# Reading substitutions in a nanobody against an ABM domain

The target is an ABM domain-containing protein from leotiomyceta: MASLHITWHFAPEHVPTFYEALRPLHEKLVQEKECLYFNVYDIMQQPGVVRLVEIWDCDMKWMAEVQSKKDYYAPFFEATKKISLQPQNIEFMKGVGEFRFMRL

The starting nanobody, numbered sequentially along its chain: DVQLVESGGGLVQAGGSLGLSCAASGTISSINLMGWYRQAPGKQREMVATSLFDGSTSYADSAKGRFTISRDNAKNTVYLQMNSLKPEDTAVYYCNYFDLGQFYGPPDYWGQGTQVTVSS

A model of the two together, with the target as the first chain:
């Protein structure tokens, strides 16, 4: 299982532009059967800081060789780079399965 | 941009050994996946071995027990030690680099390839 956080830093007035760029990507990602969780957060104490959380039913090799090479990422990457105040920060995380829980 | 420089290919007798090296230069992320792929004439390119930035490794079934991938993060270099070589290992070996810090970013990078020829 591949789990990651991605954090961007934008001027607060540019966050709507990020969501416009994200919308087409989100529509594609939720159709991928390996995508188990996808959500986006504004950081309440840090206006303009946005965090994406993803959980995938695959390993990191498959993410690198297959998923990350999907051509629908390119418009999103170009748009976010134009408005970012600093390079995006990506954290790859190893889930501790003993503590995993979700209630819906 | 990333540039990959491969070395170590050549001609070797069956049962012999050969070491490959691939040095990455340019804008290098500390969060990367590097690896070795090969392509024999008339065949599709196939994964041989990969090394994730944390040192974890993955091998194709045909390479397990014979090949060892290693990396030197200080030099941004990945190595492939190939032992017990067989004629079917004859191929062009390509180095691959993927920047995981730009997960949604540009395509992965490939070296120009180095020929490995195993004579019977």
């Amino acid at each position: 299982m591949a789990s990651l956080h991605i954090t961007w830093h934008f001027a607060p007035e540019h966050v709507p532009t990020f969501y416009e760029a994200l919308r087409p990507l989100h529509e594609k990602l939720v159709q991928e059967k390996e995508c188990l969780y996808f959500n986006v957060y504004d950081i309440m104490q840090q206006p303009g800081v946005v965090r994406l959380v993803e959980i995938w039913d695959c390993d990191m090799k498959w993410m690198a060789e297959v998923q990350s090479k999907k051509d629908y990422y390119a418009p999103f990457f170009e748009a976010t780079k134009k408005i970012s105040l600093q390079p995006q920060n990506i954290e790859f995380m190893k889930g501790v399965g003993e503590f995993r829980f979700m209630r819906l | 941009d990333v540039q990959l420089v491969e070395s170590g290919g050549g001609l070797v007798q069956a049962g012999g050994s050969l070491g490959l090296s691939c040095a990455a230069s340019g804008t290098i992320s500390s969060i990367n996946l590097m690896g070795w792929y090969r392509q024999a004439p008339g065949k599709q390119r196939e994964m041989v071995a990969t090394s994730l930035f944390d040192g974890s490794t993955s091998y194709a079934d045909s390479a397990k027990g014979r090949f060892t991938i290693s990396r030197d993060n200080a030099k941004n270099t990945v190595y492939l030690q190939m032992n017990s070589l067989k004629p079917e290992d004859t191929a062009v070996y390509y180095c691959n680099y993927f920047d995981l810090g730009q997960f949604y970013g540009p395509p992965d990078y490939w070296g120009q390839g180095t020929q490995v020829t195993v004579s019977s």

All structures and binding outcomes here are computational predictions, and none has been measured.

## Candidate 1

Binder Ser58, in CDR2, rests against target Lys61. Does S58N make a better or worse binder?

Neither; predicted binding stays comparable. Asparagine, also small and polar, keeps that contact. The starting design remains the running best.

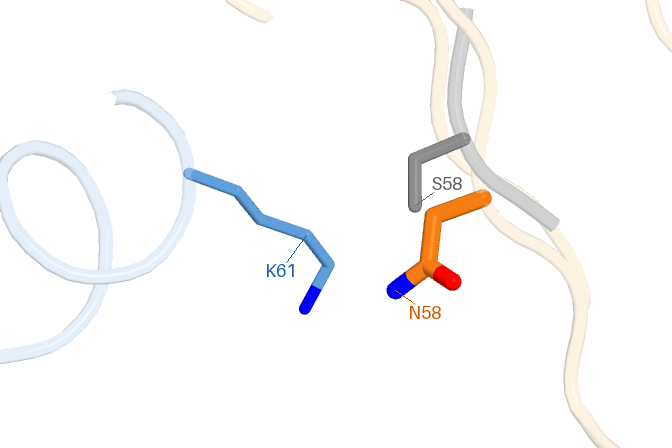
S58N beside Lys61, with the old side chain gray, the new one orange and target residues blue. Throughout, dashed lines are the polar contacts of just the one model drawn; the description keeps to bonds found in a majority of the models.

## Candidate 2

Binder Tyr104, in CDR3, contacts target Ile6, Trp8, Tyr73, Phe76 and Phe77 and hydrogen-bonds to Glu54. What does Y104H do to binding?

Nothing notable is predicted. Histidine only grazes Phe77, so the contacts leave this tolerance unexplained. Tyr104 stays.

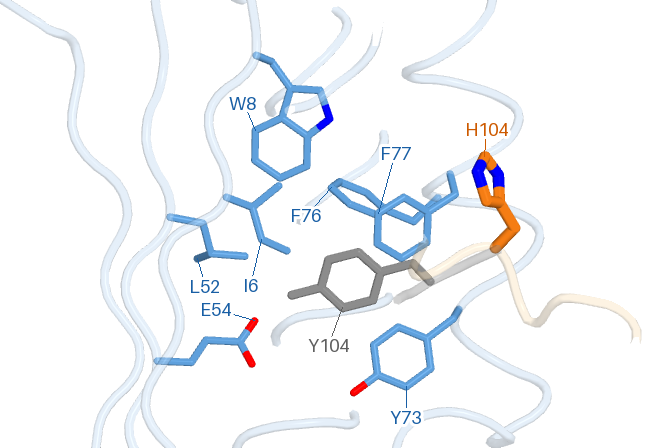
Y104H with target Trp8, Glu54 and Phe77.

## Candidate 3

Binder Phe103 touches target Met63, Ser68 and Tyr73, next to Tyr104. With F103Y+Y104F, does binding go down?

No, predicted binding goes up, making this the running best. Tyr103 meets target Phe77, while Phe104 lies against Leu4, Ser68, Tyr73 and Phe92. The rings may fit this largely hydrophobic surface better, though neither substitution can be credited alone.

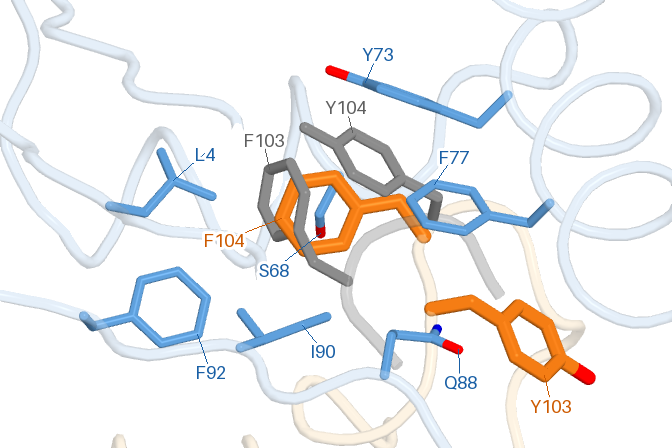
F103Y+Y104F with target Leu4, Tyr73, Phe77 and Phe92.

## Candidate 4

Binder Leu100, in CDR3, sits against target Ala64 and Phe92. Is the binder better or worse with L100I?

Worse, by prediction, with no reliable placement on the target. Isoleucine branches nearer the backbone, which may spoil a close fit.

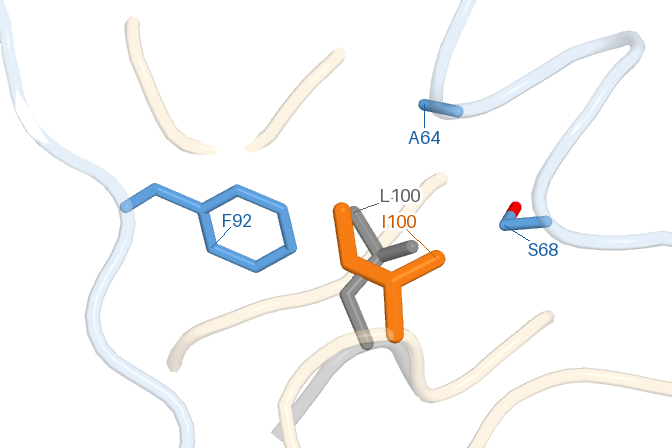
L100I with target Ala64 and Phe92.

## Candidate 5

What does L100Y, at the same contact with target Ala64 and Phe92, do to binding?

It greatly weakens predicted binding, again leaving the pose uncertain. The site seems to select for leucine's size and shape, so Leu100 stays.

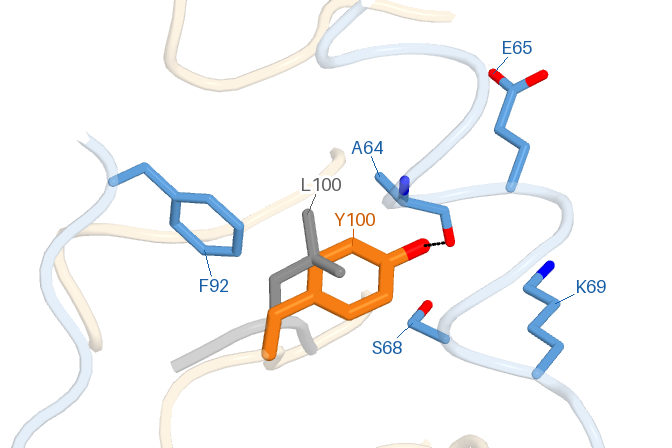
L100Y with target Ala64, Ser68 and Phe92.

## Candidate 6

Binder Phe98, in CDR3, leans on target Ser68 and Lys69. Does F98R lower binding?

No, predicted binding rises sharply, giving a new running best. Arginine hydrogen-bonds to Ser68 and lies along Lys69 despite their like charges. Binder Tyr103 also gains target Ile6 and Trp8. A long hydrogen-bond donor probably suits this polar patch and may help reseat the loop.

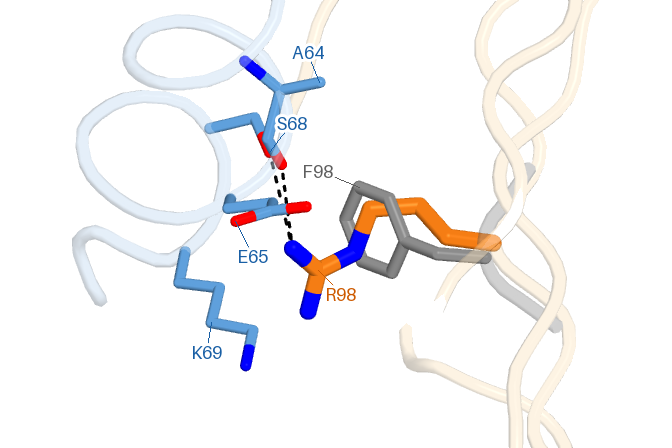
F98R with target Ser68 and Lys69.

## Candidate 7

Binder Thr50, in CDR2, hydrogen-bonds to target Glu65, while binder Gly105, in CDR3, brushes target Tyr73, Ala74 and Phe77. Does T50H+G105W make a better or worse binder?

A much worse one is predicted, with no dependable pose. Both substitutions add bulk, and either could crowd the interface.

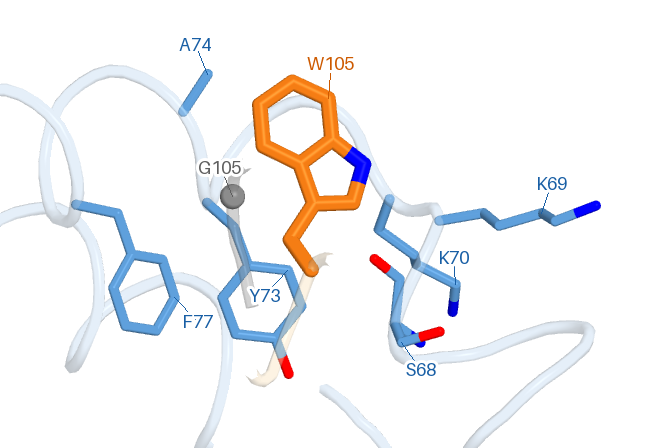
G105W with target Tyr73, Ala74 and Phe77.

## Candidate 8

Binder Ile31, in CDR1, touches target Phe92, and Gly105 makes only glancing contacts. What does I31L+G105Y do to binding?

It weakens predicted binding. Leu31 keeps Phe92, while Tyr105 reaches target Asp71 and Ala74 and forms a backbone hydrogen bond with Ser68. Bonds to target Glu65, Ser68 and Lys69 are lost elsewhere, perhaps outweighing the gains.

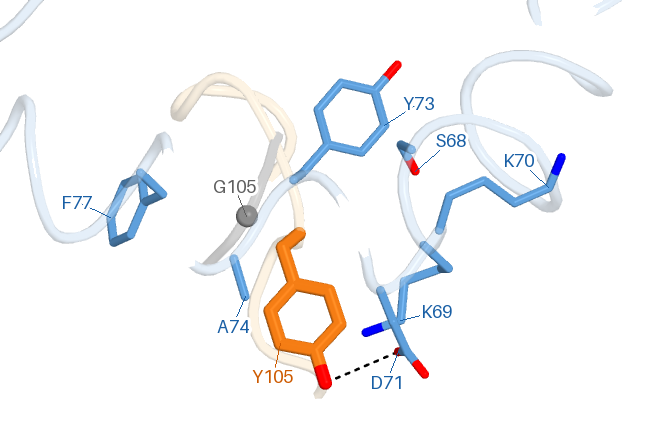
G105Y with target Ser68, Asp71 and Ala74.

## Candidate 9

Binder Gln102, in CDR3, rests on target Phe77 and Gln88. If Q102K is introduced, does binding drop?

Yes, steeply in the prediction. Lysine finds no stable contact, perhaps because its charge suits these neutral neighbors poorly.

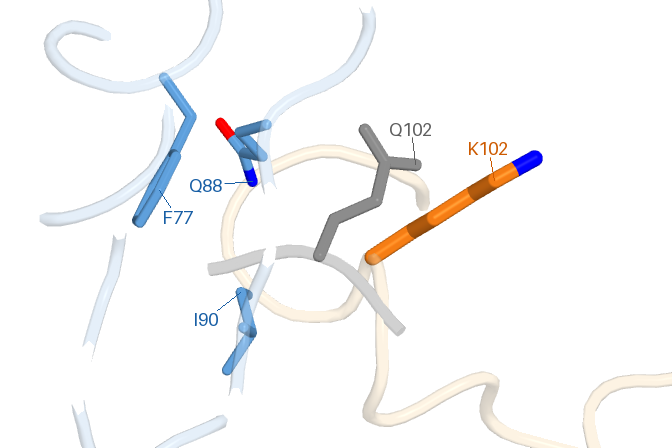
Q102K with target Phe77 and Gln88.

## Candidate 10

Binder Arg98 hydrogen-bonds to target Ser68 and flanks Lys69. Is the binder better or worse with R98L?

Far worse, as modelled. Leucine still touches Lys69 but cannot hydrogen-bond through its side chain. Removing the like charge apparently does not compensate.

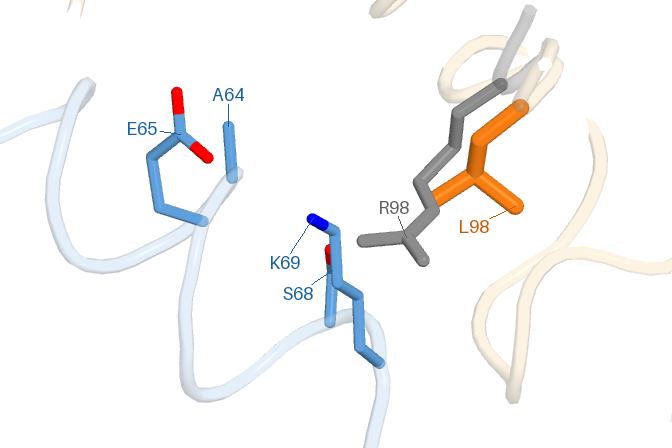
R98L with target Ser68 and Lys69.

## Candidate 11

Binder Tyr103 now nestles among target Ile6, Trp8, Leu25, Leu52, Tyr73 and Phe76 and hydrogen-bonds to Glu54; Gly105 skims the surface. What does Y103F+G105S do to binding?

It severely weakens predicted binding, and the pose shifts. Phe103, lacking the hydroxyl, loses Glu54 and moves toward target Leu4 and Met63. Ser105 bonds to target Ser68, backbone to backbone. Either substitution could be responsible.

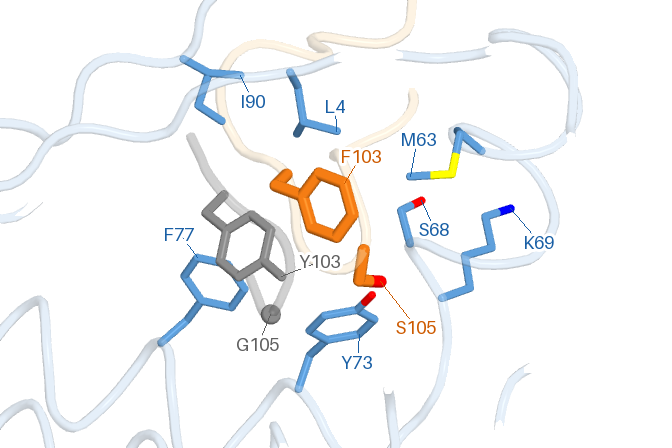
Y103F+G105S with target Leu4, Met63, Ser68 and Tyr73.

## Candidate 12

Binder Arg98 reaches target Ser68 and Lys69. Does R98T reduce binding?

Yes, a large drop is predicted. Threonine scarcely reaches Lys69. Alongside the phenylalanine and leucine results, this suggests the position needs both length and hydrogen bonding. Arg98 stays.

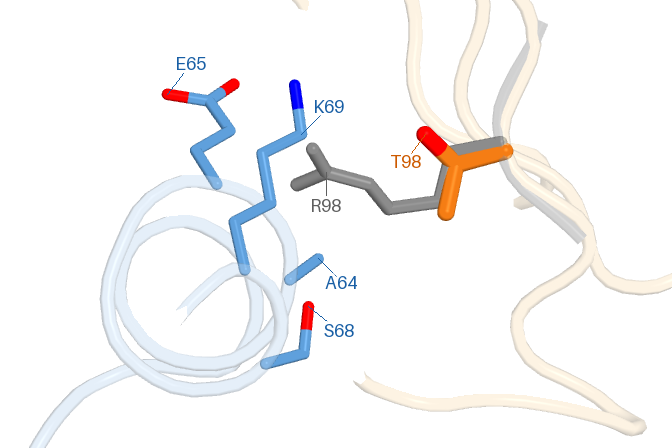
R98T with target Ser68 and Lys69.

## Candidate 13

Binder Thr50 bonds to target Glu65, and binder Pro106, in CDR3, touches target Phe77. Does T50Q+P106I make a better or worse binder?

A far worse one, by prediction. Gln50 bonds to target Lys69 instead, and Ile106 keeps Phe77. The switched partner or the loss of proline's rigidity could be the cause.

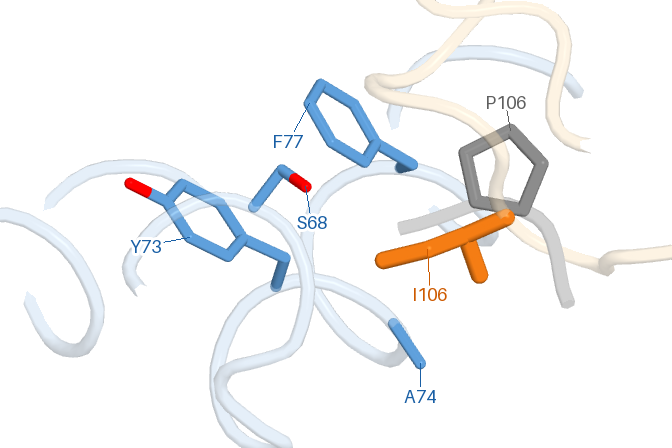
P106I with target Tyr73 and Phe77.

## Candidate 14

Binder Leu33, in CDR1, contacts target Ala64 and Glu65. What does L33I do to binding?

Predicted binding holds steady. Isoleucine keeps Ala64, which may be enough, even though binder Arg98 loses its bond to target Ser68. Leu33 stays.

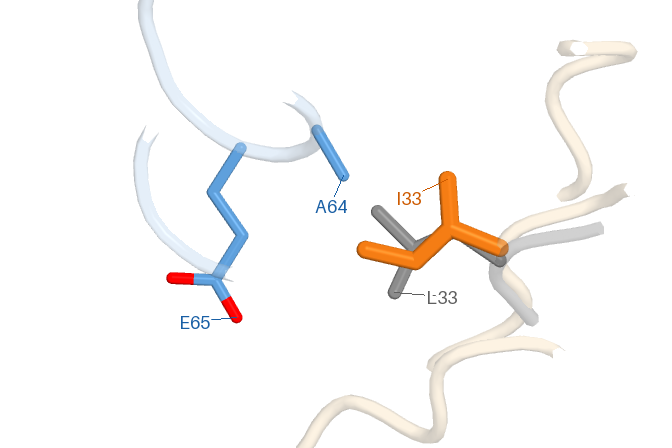
L33I with target Ala64 and Glu65.

## Candidate 15

Binder Leu52, in CDR2, lies against target Met60 and Lys61. With L52Q, does binding go down?

Yes, predicted binding falls sharply, and no convincing pose emerges. A polar amide is probably a poor partner for methionine and the hydrocarbon stem of lysine.

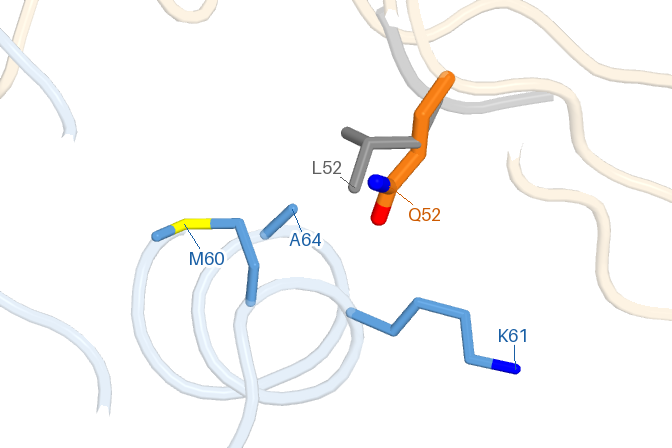
L52Q, laid onto the earlier design's pose, with target Met60, Lys61 and Ala64.

## Candidate 16

Binder Ile31 touches target Phe92. Is the binder better or worse with I31W?

Better, by prediction, and it becomes the running best. Tryptophan covers target Ile90 and Phe92 and hydrogen-bonds to the Ile90 backbone. Its broad ring and NH donor seem well matched to this strand.

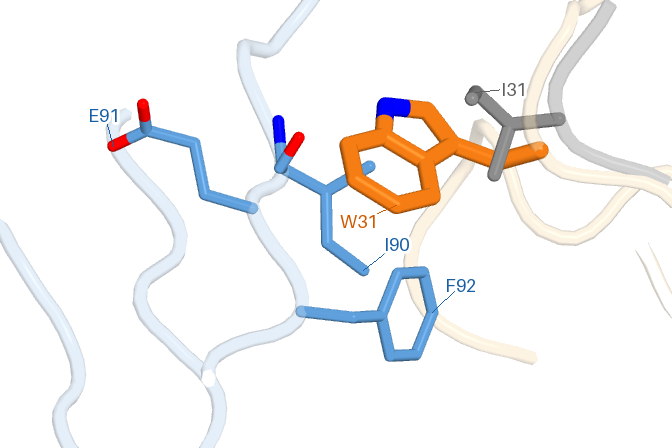
I31W with target Ile90, Glu91 and Phe92.

## Candidate 17

Binder Gly105 lightly touches target Tyr73, Ala74 and Phe77. What does G105S alone do to binding?

It greatly weakens predicted binding. Serine gains a backbone bond with target Ser68, but the binder loses contacts with Ala64, Glu65 and Phe77. Every candidate replacing this glycine fares worse, suggesting the loop needs its flexibility or small size.

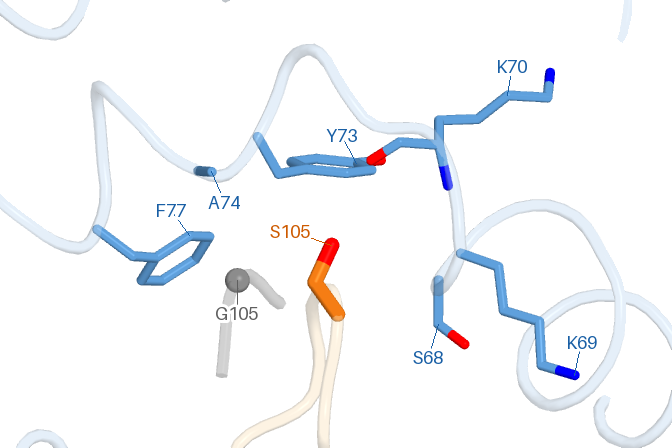
G105S with target Ser68, Tyr73 and Phe77.

## What the predictions favor

The best design is candidate 16, carrying I31W+F98R+F103Y+Y104F. It has a confidently modelled interface and far better predicted binding than the start.

Its sequence is: DVQLVESGGGLVQAGGSLGLSCAASGTISSWNLMGWYRQAPGKQREMVATSLFDGSTSYADSAKGRFTISRDNAKNTVYLQMNSLKPEDTAVYYCNYRDLGQYFGPPDYWGQGTQVTVSS

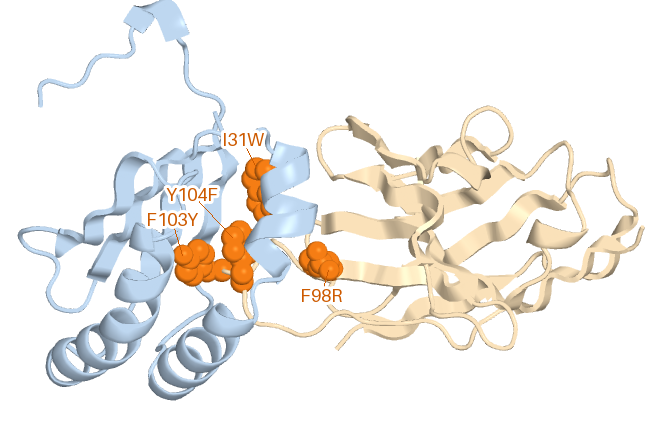
The final complex, with the target pale blue, the binder pale orange and side chains that differ from the start as orange spheres.

The predictions favor aromatic side chains across the target's hydrophobic surface. Binder Tyr103 sits among target Ile6, Trp8, Tyr73 and Phe76 and bonds to Glu54. Binder Phe104 covers target Leu4, Met63, Tyr73 and Phe92, while binder Trp31 adds packing and a backbone bond at target Ile90.

Along the target helix from Met60 to Lys69, they favor leucines at binder positions 52 and 100, and a long donor at 98, where arginine finally bonds to the target's Ala64 backbone. Binder Thr50 and Ser58 bond to target Glu65, and neutral binder Gln102 rests on target Phe77. Positions 33 and 58 tolerate the conservative substitutions tried.

The predictions argue against replacing binder Gly105, reshaping Leu100, shortening Arg98, making Leu52 polar or putting lysine at 102. A new hydrogen bond offers no assurance of improvement when contacts are lost elsewhere.